The target was the rubrerythrin diiron-binding domain-containing protein from Eubacteriales, possibly represented here by a single domain. Its partner was a 72-residue minibinder with two helices at the interface.

Target sequence: MNPLEFAIKMELDGEQYYARQMEINENNPLRSVCLLMAEDEKKHAEILKNKLNGLPFELTNTNIRNETKNIFADLKDVNVPGKMLPSQLDFYRTALKLEQESINLYTHLSDKAEDIQVKEVFDFLIQQEKYHYETLEELVALISRSEEWVESAEFGIREEY

Starting binder sequence: DDDDDEPIEEDIEELEAEMDEIDEEIDELIEEINEDDDDDDDEDEELERLINRYYEDYMPVRPLLFELYFGQ

Backbone model:
């Protein structure tokens, strides 16, 4: 299998993962994060398809960190909604694993690339996936902090010797 | 140094077929949820479970395919 074809499949699988989460989180502000991630994965697949077909493409950095700023500011000011259950936190932890795997695989593809332009595409994608990882890491930390506070207050106050 | 220890291509094809079956089940459940406005919590939990299983139990197939295609 051609490395570009493998990468295209990987990006399309990532888009599907985030799109499926949007179906579950219809009224959740985190749905917008999933939308932004899916849109980036789709753009990455188009870059790879254009390179594969000898068509022009542009390597434009994601704006995910800027576009999520307001979402994350709102989360800090308001408790995570009740539908933000521990199972939803596990979902974003899985997303972290998927982004890390993409980084690892793109790193190997970049190291083995013989075409300098193909290597440049993989290096670009590594950087984009690192931005995704950092964004998800911040999200998981925000959600985990909210859950930890509520749980600690409940158990620590009610138990005497 | 025995190459016979590597996963054979037929075993990988079976895993990919299982992934495709789970994939179809996920899409069918999403369709069912979208047709019913007042979904019960059991359907949402089942969908989350299937998605998590697909990505947690079958994600290792991706590194195995990578090693098969681009190893060495």
């Amino acid at each position: 299998m051609n490395p570009l074809e493998f990468a295209i499949k990987m990006e399309l699988d990532g888009e599907q993962y985030y799109a499926r989460q949007m179906e579950i989180n219809e009224n959740n502000p985190l749905r917008s994060v999933c939308l932004l991630m899916a849109e980036d994965e789709k753009k990455h697949a188009e870059i790879l398809k254009n390179k594969l077909n000898g068509l022009p493409f542009e390597l434009t950095n994601t704006n995910i960190r800027n576009e999520t700023k307001n979402i994350f500011a709102d989360l800090k000011d308001v408790n995570v909604p009740g539908k933000m259950l521990p199972s939803q936190l596990d979902f974003y932890r899985t997303a972290l694993k998927l982004e890390q795997e993409s980084i690892n695989l793109y790193t190997h593809l970049s190291d083995k690339a013989e075409d300098i332009q193909v290597k440049e595409v993989f290096d670009f994608l590594i950087q984009q996936e690192k931005y995704h990882y950092e964004t998800l890491e911040e999200l998981v930390a925000l959600i985990s902090r909210s859950e930890e506070w509520v749980e600690s207050a409940e158990f620590g106050i009610r138990e005497e010797y | 140094d025995d190459d016979d220890d590597e996963p054979i291509e037929e075993d990988i094809e079976e895993l990919e077929a299982e992934m495709d079956e789970i994939d179809e089940e996920i899409d069918e459940l999403i369709e069912e949820i979208n047709e019913d406005d007042d979904d019960d919590d059991d359907e949402d939990e089942e969908l989350e479970r299937l998605i998590n299983r697909y990505y947690e139990d079958y994600m290792p197939v991706r590194p195995l395919l990578f090693e098969l295609y681009f190893g060495q």

The site lay mostly on the target's helices. At one end were the nonpolar side chains of Met1, Pro3, Phe6, Met10, Leu105 and Leu109. Farther along came Asp13, Lys97, Leu98 and Glu101, and then a mixed surface formed by Tyr17, Arg20, Glu23, Ile24 and Ser87. All structures were modeled, and every effect on binding described here is a prediction drawn from them, not a measurement. Each mutant was compared with the working design, the best binder up to that point, which at first was the starting sequence.

The double mutant Asp27Tyr/Phe66Tyr was predicted to destabilize the complex. Asp27, in the binder's first helix, had formed a salt bridge with target Arg20, while Phe66, in the second, had rested against target Phe6, Leu105, His108 and Leu109. The mutant could not be placed reliably on the target. It both removed a charge and added a hydroxyl group near nonpolar surface, and this comparison alone could not separate the two effects.

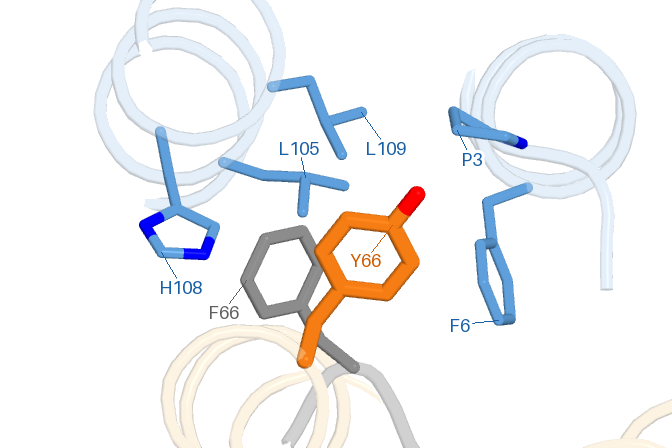
Phe66Tyr near target Pro3, Phe6, Leu105, His108 and Leu109, with the old side chain in gray, the new one in orange and target residues in blue. Dashes in these pictures mark polar contacts in a single prediction; the description keeps to bonds found in a majority of the models.

On its own, Phe66Tyr was predicted to be harmless, though it offered no gain and was not kept. The tyrosine still touched target Phe6 and reached Met1, but left Leu105, His108 and Leu109. Either aromatic ring apparently served here. By inference, the preceding loss owed more to Asp27Tyr and the removal of its salt bridge.

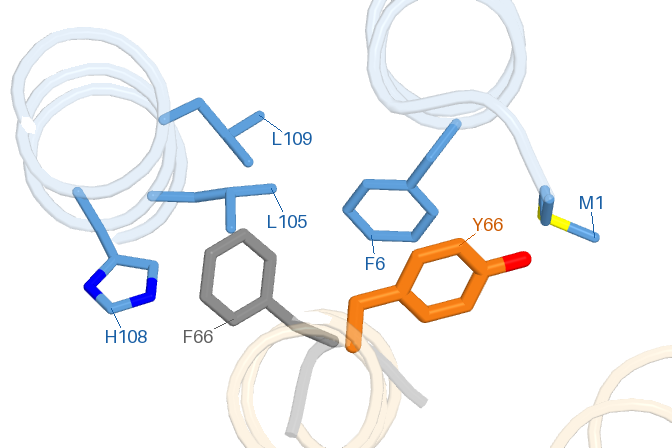
Phe66Tyr with target Met1, Phe6, Leu105, His108 and Leu109.

Ile30Pro underperformed the working design in silico. Ile30, in the first helix, had lain against target Arg20 and Glu23, whose side chains offer short hydrocarbon stretches beneath their charged tips. No dependable binding mode emerged for the mutant. Proline probably sacrificed that packing and, lacking a backbone amide hydrogen, may also have distorted the helix.

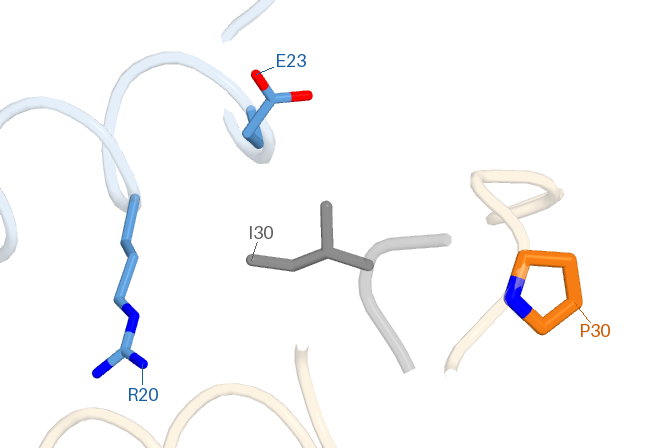
Ile30Pro, overlaid on the earlier design's pose, beside target Arg20 and Glu23.

Phe70Tyr left predicted binding essentially unchanged and was not adopted. Near the end of the second helix, Phe70 had covered target Met1, Asn2, Pro3, Phe6 and Leu109, with a backbone hydrogen bond to Lys112. Tyrosine retained only the Pro3 contact. The binder shifted, however, and its Tyr55 gained hydrogen bonds to target Gln16 and Arg20, which may have compensated.

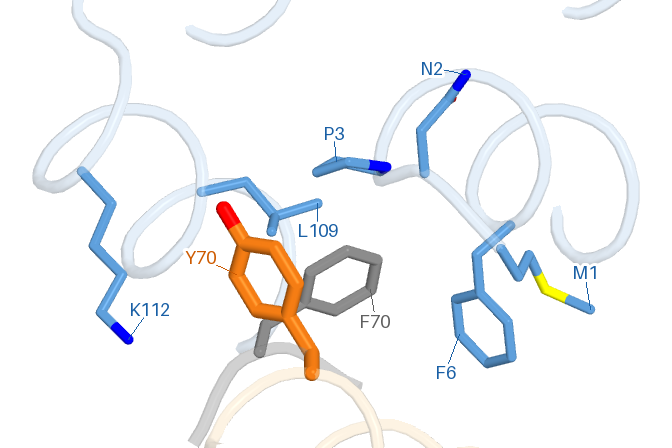
Phe70Tyr with target Met1, Asn2, Pro3, Phe6, Leu109 and Lys112.

Phe66Asn was predicted to be very harmful. Where the phenyl ring had fitted among target Phe6, Leu105, His108 and Leu109, there was now a small polar amide, and the model no longer settled on a convincing complex. Since tyrosine had been tolerated, the likely requirement was a large ring able to shield this nonpolar patch from water.

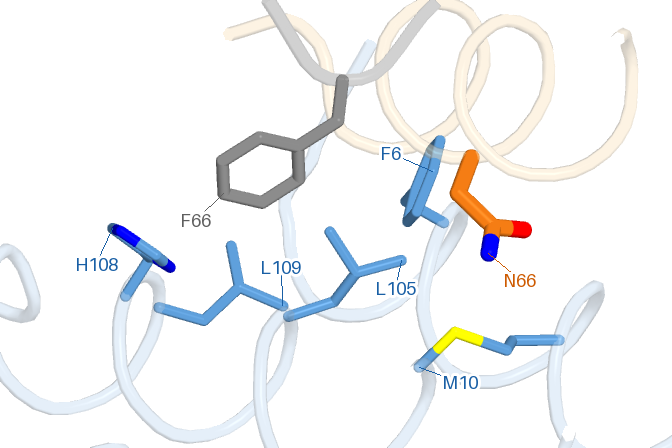
Phe66Asn, overlaid on the earlier design's pose, near target Phe6, Met10, Leu105, His108 and Leu109.

Phe70Ser was predicted to destabilize the complex. The mutant's position on the target was uncertain, but serine is far too short to span the surface from target Met1 to Leu109 as phenylalanine had. Tyrosine also carries a hydroxyl group and had been accepted, so the missing ring was the more plausible cause.

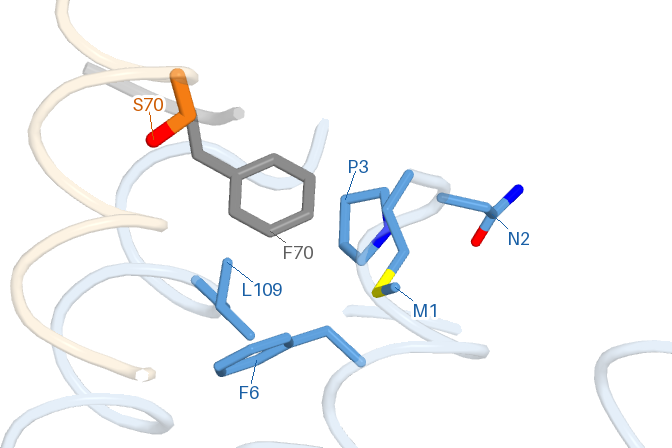
Phe70Ser near target Met1, Asn2, Pro3, Phe6 and Leu109.

The Arg62Phe mutant also underperformed in silico. Arg62, in the second helix, had leaned on target Phe6, Met10 and Leu105, contacts that might seem to invite an aromatic residue, yet the mutant yielded no reliable pose. Target Asp13 and Glu101 lay nearby. Arginine may have suited this boundary because it combines a flexible hydrocarbon stem with a positive tip.

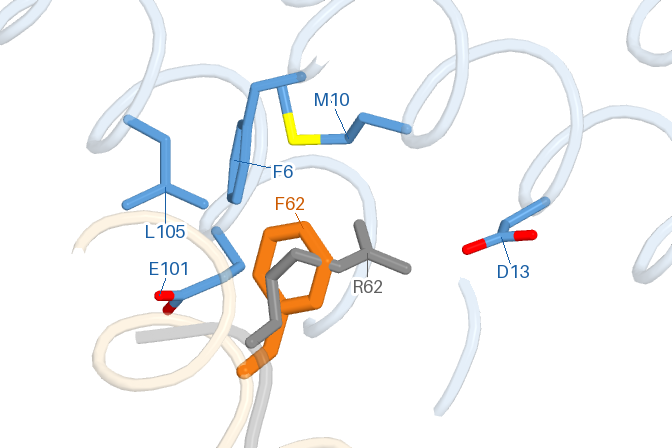
Arg62Phe, overlaid on the earlier design's pose, among target Phe6, Met10, Asp13, Glu101 and Leu105.

Glu45Asp was predicted to stabilize the complex greatly, and it became the working design. The mutation shortened an acidic side chain early in the second helix, where neither version touched the target consistently. Elsewhere, binder Tyr58 gained packing against target Leu98, while binder Asn34 lost its hydrogen bond to target Glu23 and Arg62 left target Phe6. These changes did not explain so large a gain. Aspartate often favors the beginning of a helix, so an indirect structural effect was possible.

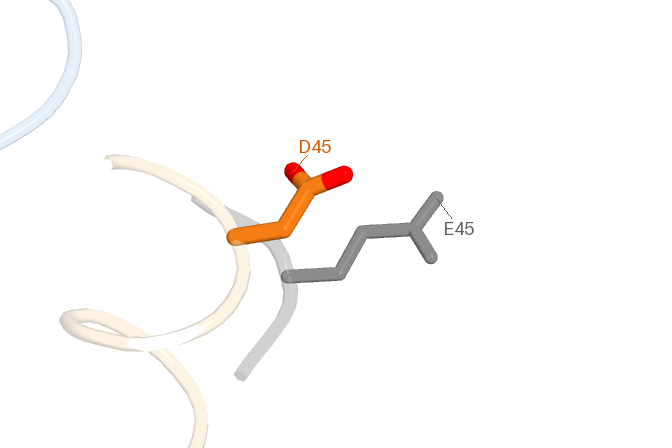
Glu45Asp, with no target residue close enough to be drawn.

Tyr69Asp fell far short of the new working design in silico. Tyr69, toward the end of the second helix, had packed against target Met1 and Phe6, and with aspartate no credible arrangement was found. A small, strongly hydrated carboxylate is a poor partner for methionine and phenylalanine, which suggested that this position also needed nonpolar bulk.

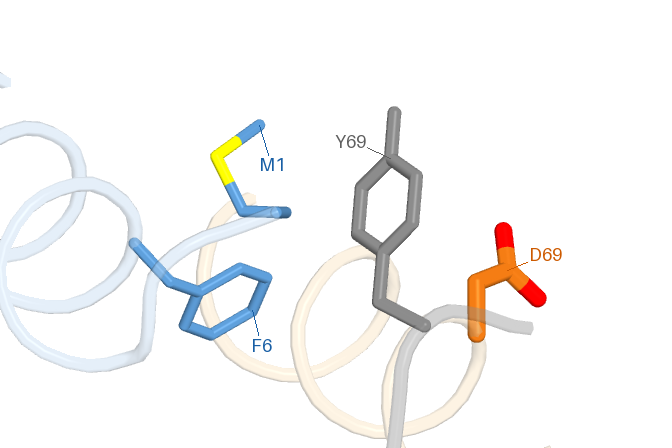
Tyr69Asp, overlaid on the earlier design's pose, beside target Met1 and Phe6.

Ile51Val was predicted to be harmful. In the second helix, isoleucine had reached both Arg20 and Ile24 of the target, whereas valine, one carbon smaller, reached only Ile24. Binder Tyr58 also parted from target Leu98. New hydrogen bonds to target Arg20 and Glu23 appeared elsewhere, but in this setting they seemingly did not repay the lost packing.

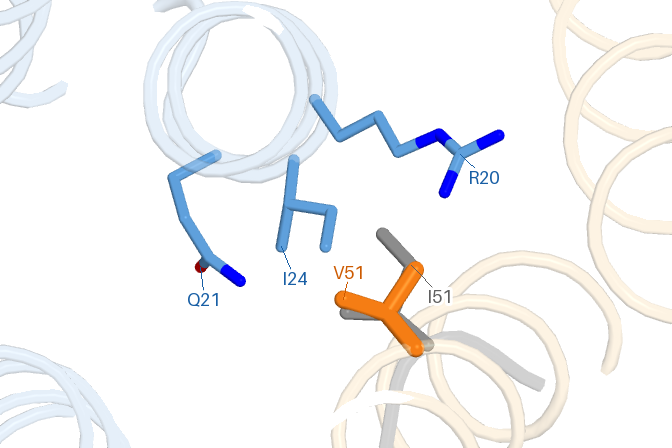
Ile51Val with target Arg20, Gln21 and Ile24.

Pro63His outperformed the working design in silico and was carried forward alongside Glu45Asp. Proline had only grazed target Glu101, while histidine formed a hydrogen bond with it. Removing a proline may also have relieved strain in the second helix. The binder moved as well, its Asp23 exchanging a salt bridge with target Arg20 for one with Lys9, so the benefit need not have been purely local.

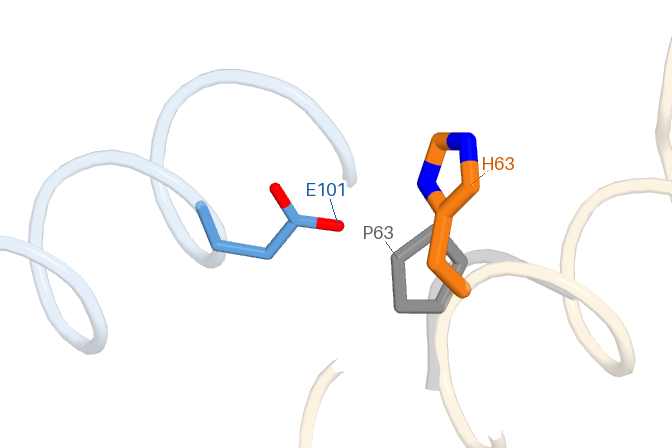
Pro63His beside target Glu101.

Reversing a charge in the second helix with Glu56Arg was predicted to destabilize the complex. Neither side chain made a persistent contact with the target. Binder Leu47 moved from target Gln21 to Ile24, but the contacts offered no clear reason for the loss.

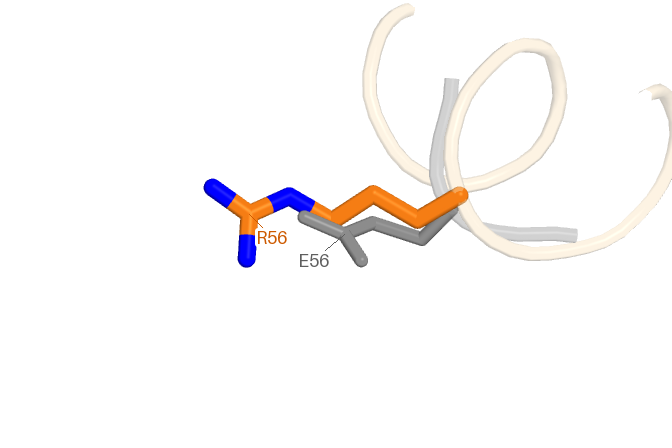
Glu56Arg, with no target residue near enough to appear.

Together, Asp44Arg and Ile51Val were predicted to be helpful, and both entered the working design. At the start of the second helix, Asp44 had lain against target Leu85, Pro86 and Ser87, hydrogen bonding to the serine. Arginine instead bonded to the backbone of target Glu23 and Ile24 and formed a salt bridge with Glu26, a good match for its long, cationic side chain. As the binder shifted, position 51 moved from target Ser87, Asp90, Phe91 and Thr94 to Ile24, and binder Asp23 recovered its salt bridge with target Arg20. Valine's earlier result made arginine the tempting explanation, but that result came from a different background, and Asp44Arg was never examined alone.

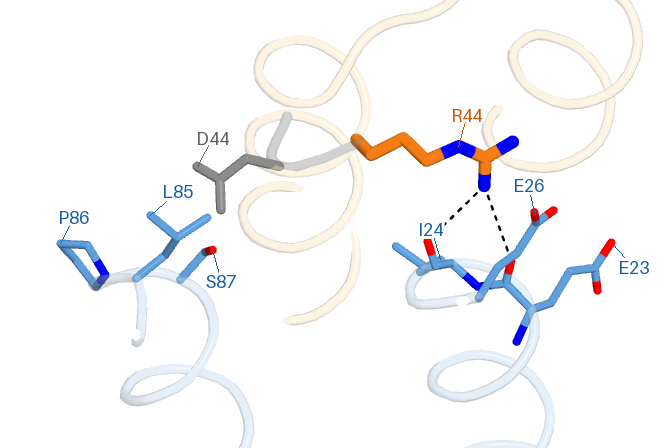
Asp44Arg with target Glu23, Ile24, Glu26, Leu85, Pro86 and Ser87.

Tyr55Lys underperformed this working design in silico. The tyrosine, midway along the second helix, had packed against target Tyr17 and Arg20 and hydrogen bonded to the latter. Lysine turned toward target Thr94 and formed a salt bridge with Asp90. The binder was displaced, and its Arg44 lost the bond to the backbone of target Glu23. An ion pair was apparently a poor exchange for a well-seated aromatic ring.

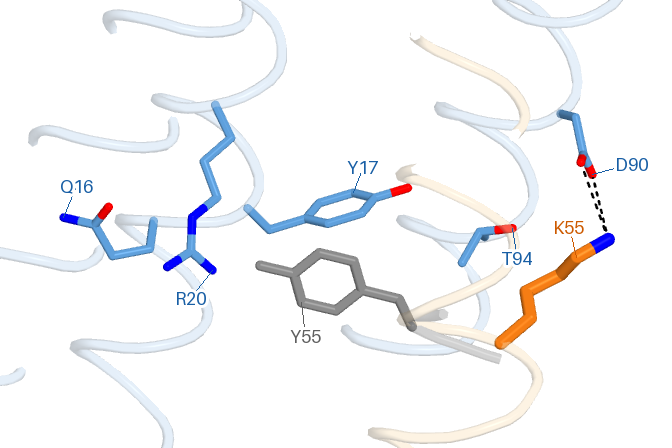
Tyr55Lys among target Gln16, Tyr17, Arg20, Asp90 and Thr94.

A large destabilization was predicted for Leu65Glu. Leucine had packed from the second helix onto target Phe6, and glutamate gave up that contact for a salt bridge with target Lys9. Farther away, binder Ile30 lost its packing on target Arg20. The new ion pair probably could not offset uncovering Phe6 and placing a charge beside the nonpolar patch.

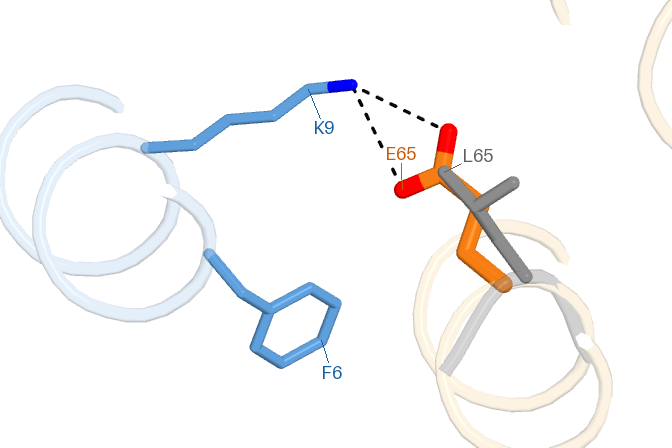
Leu65Glu with target Phe6 and Lys9.

His63Val was predicted to be harmful. In the current pose, histidine only brushed target Glu101 and Leu105, whereas valine packed against Glu101. Binder Arg44 again lost its bond to the backbone of target Glu23. The local contacts explained little, but histidine had now surpassed both proline and valine, perhaps because a polar side chain better suited the neighboring carboxylate, or because both alternatives fit poorly in helices.

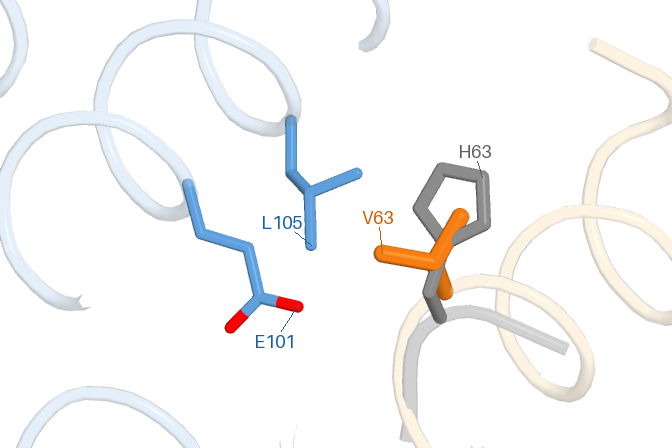
His63Val near target Glu101 and Leu105.

Ile30Glu was predicted to destabilize the complex severely. Isoleucine had packed on target Arg20 and Glu23. Glutamate stayed against Arg20, formed a salt bridge with it and hydrogen bonded to target Gln16. However, binder Asp23 lost its own salt bridge and backbone hydrogen bond to Arg20, and Asn34 lost its bond to target Glu23. The added acid may simply have competed for an arginine that already had partners. As with proline, nothing appeared to replace the fit of isoleucine.

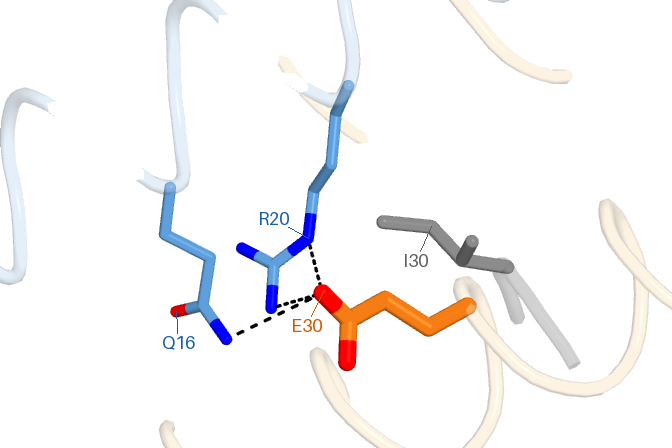
Ile30Glu beside target Gln16 and Arg20, with the old binder overlaid on the new pose.

The Met59Tyr/His63Val mutant underperformed by a wide margin in silico. Met59, in the second helix, had nestled against target Lys97, Leu98 and Glu101. Tyrosine kept those contacts and added hydrogen bonds to the backbone of target Thr94 and Leu98, while valine scarcely reached Glu101. Binder Asp23 and Ile30 each lost a contact with target Arg20. Because His63Val alone had cost less, the rigid tyrosine probably added to the damage, at least in this combination.

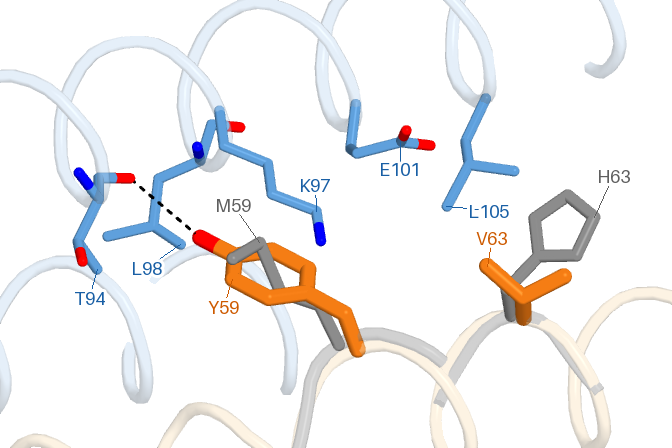
Met59Tyr and His63Val with target Thr94, Lys97, Leu98, Glu101 and Leu105.

Met59Asn was predicted to be harmful. Asparagine still touched target Leu98 and Glu101, but traded methionine's packing on Lys97 for a hydrogen bond to its backbone. Binder Ile30, Asn34 and Asp45 lost contacts with target Arg20, Glu23 and Ser87, respectively. Both replacements at position 59 had added hydrogen bonds without benefit, suggesting that a pliable, nonpolar chain fitted best.

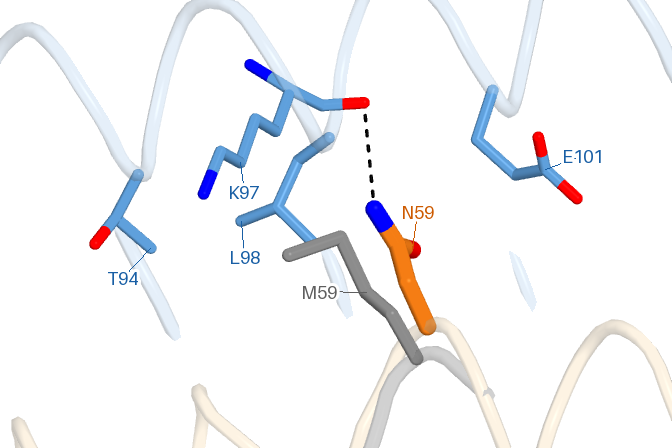
Met59Asn with target Thr94, Lys97, Leu98 and Glu101.

The best design overall therefore carried Asp44Arg, Glu45Asp, Ile51Val and Pro63His. It far outperformed the starting binder in silico, and its interface was modeled with confidence.

Final binder sequence: DDDDDEPIEEDIEELEAEMDEIDEEIDELIEEINEDDDDDDDERDELERLVNRYYEDYMPVRHLLFELYFGQ

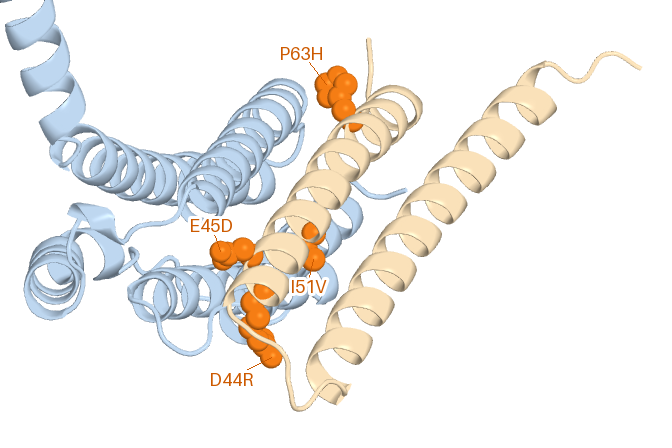
The final complex, with the target in pale blue, the binder in pale orange and the side chains that differ from the start as orange spheres.

Above all, the predictions favored nonpolar cover for the target surface around Phe6, supplied by binder Leu65, Phe66, Tyr69 and Phe70. Tyrosine was tolerated at 66 or 70, but small polar or acidic residues in this cluster were disfavored. Beside it, the models preferred arginine at 62, which finally packed on target Phe6 and Met10 while pairing with Asp13 and Glu101. They also preferred histidine at 63 and flexible methionine at 59, against target Leu98.

Around target Arg20, the predictions favored binder Asp23 and Asp27 as salt-bridge partners, isoleucine at 30 and the ring of Tyr55. At the start of the second helix they favored aspartate at 45, which ultimately hydrogen bonded to target Ser87, and arginine at 44 facing target Glu26, accompanied by valine at 51. Glutamate was preferred to arginine at 56, where it paired with target Lys97 in the final model. The changes to avoid were proline at the interfacial helix positions 30 and 63 and, most consistently, trading established packing for a new salt bridge or hydrogen bond.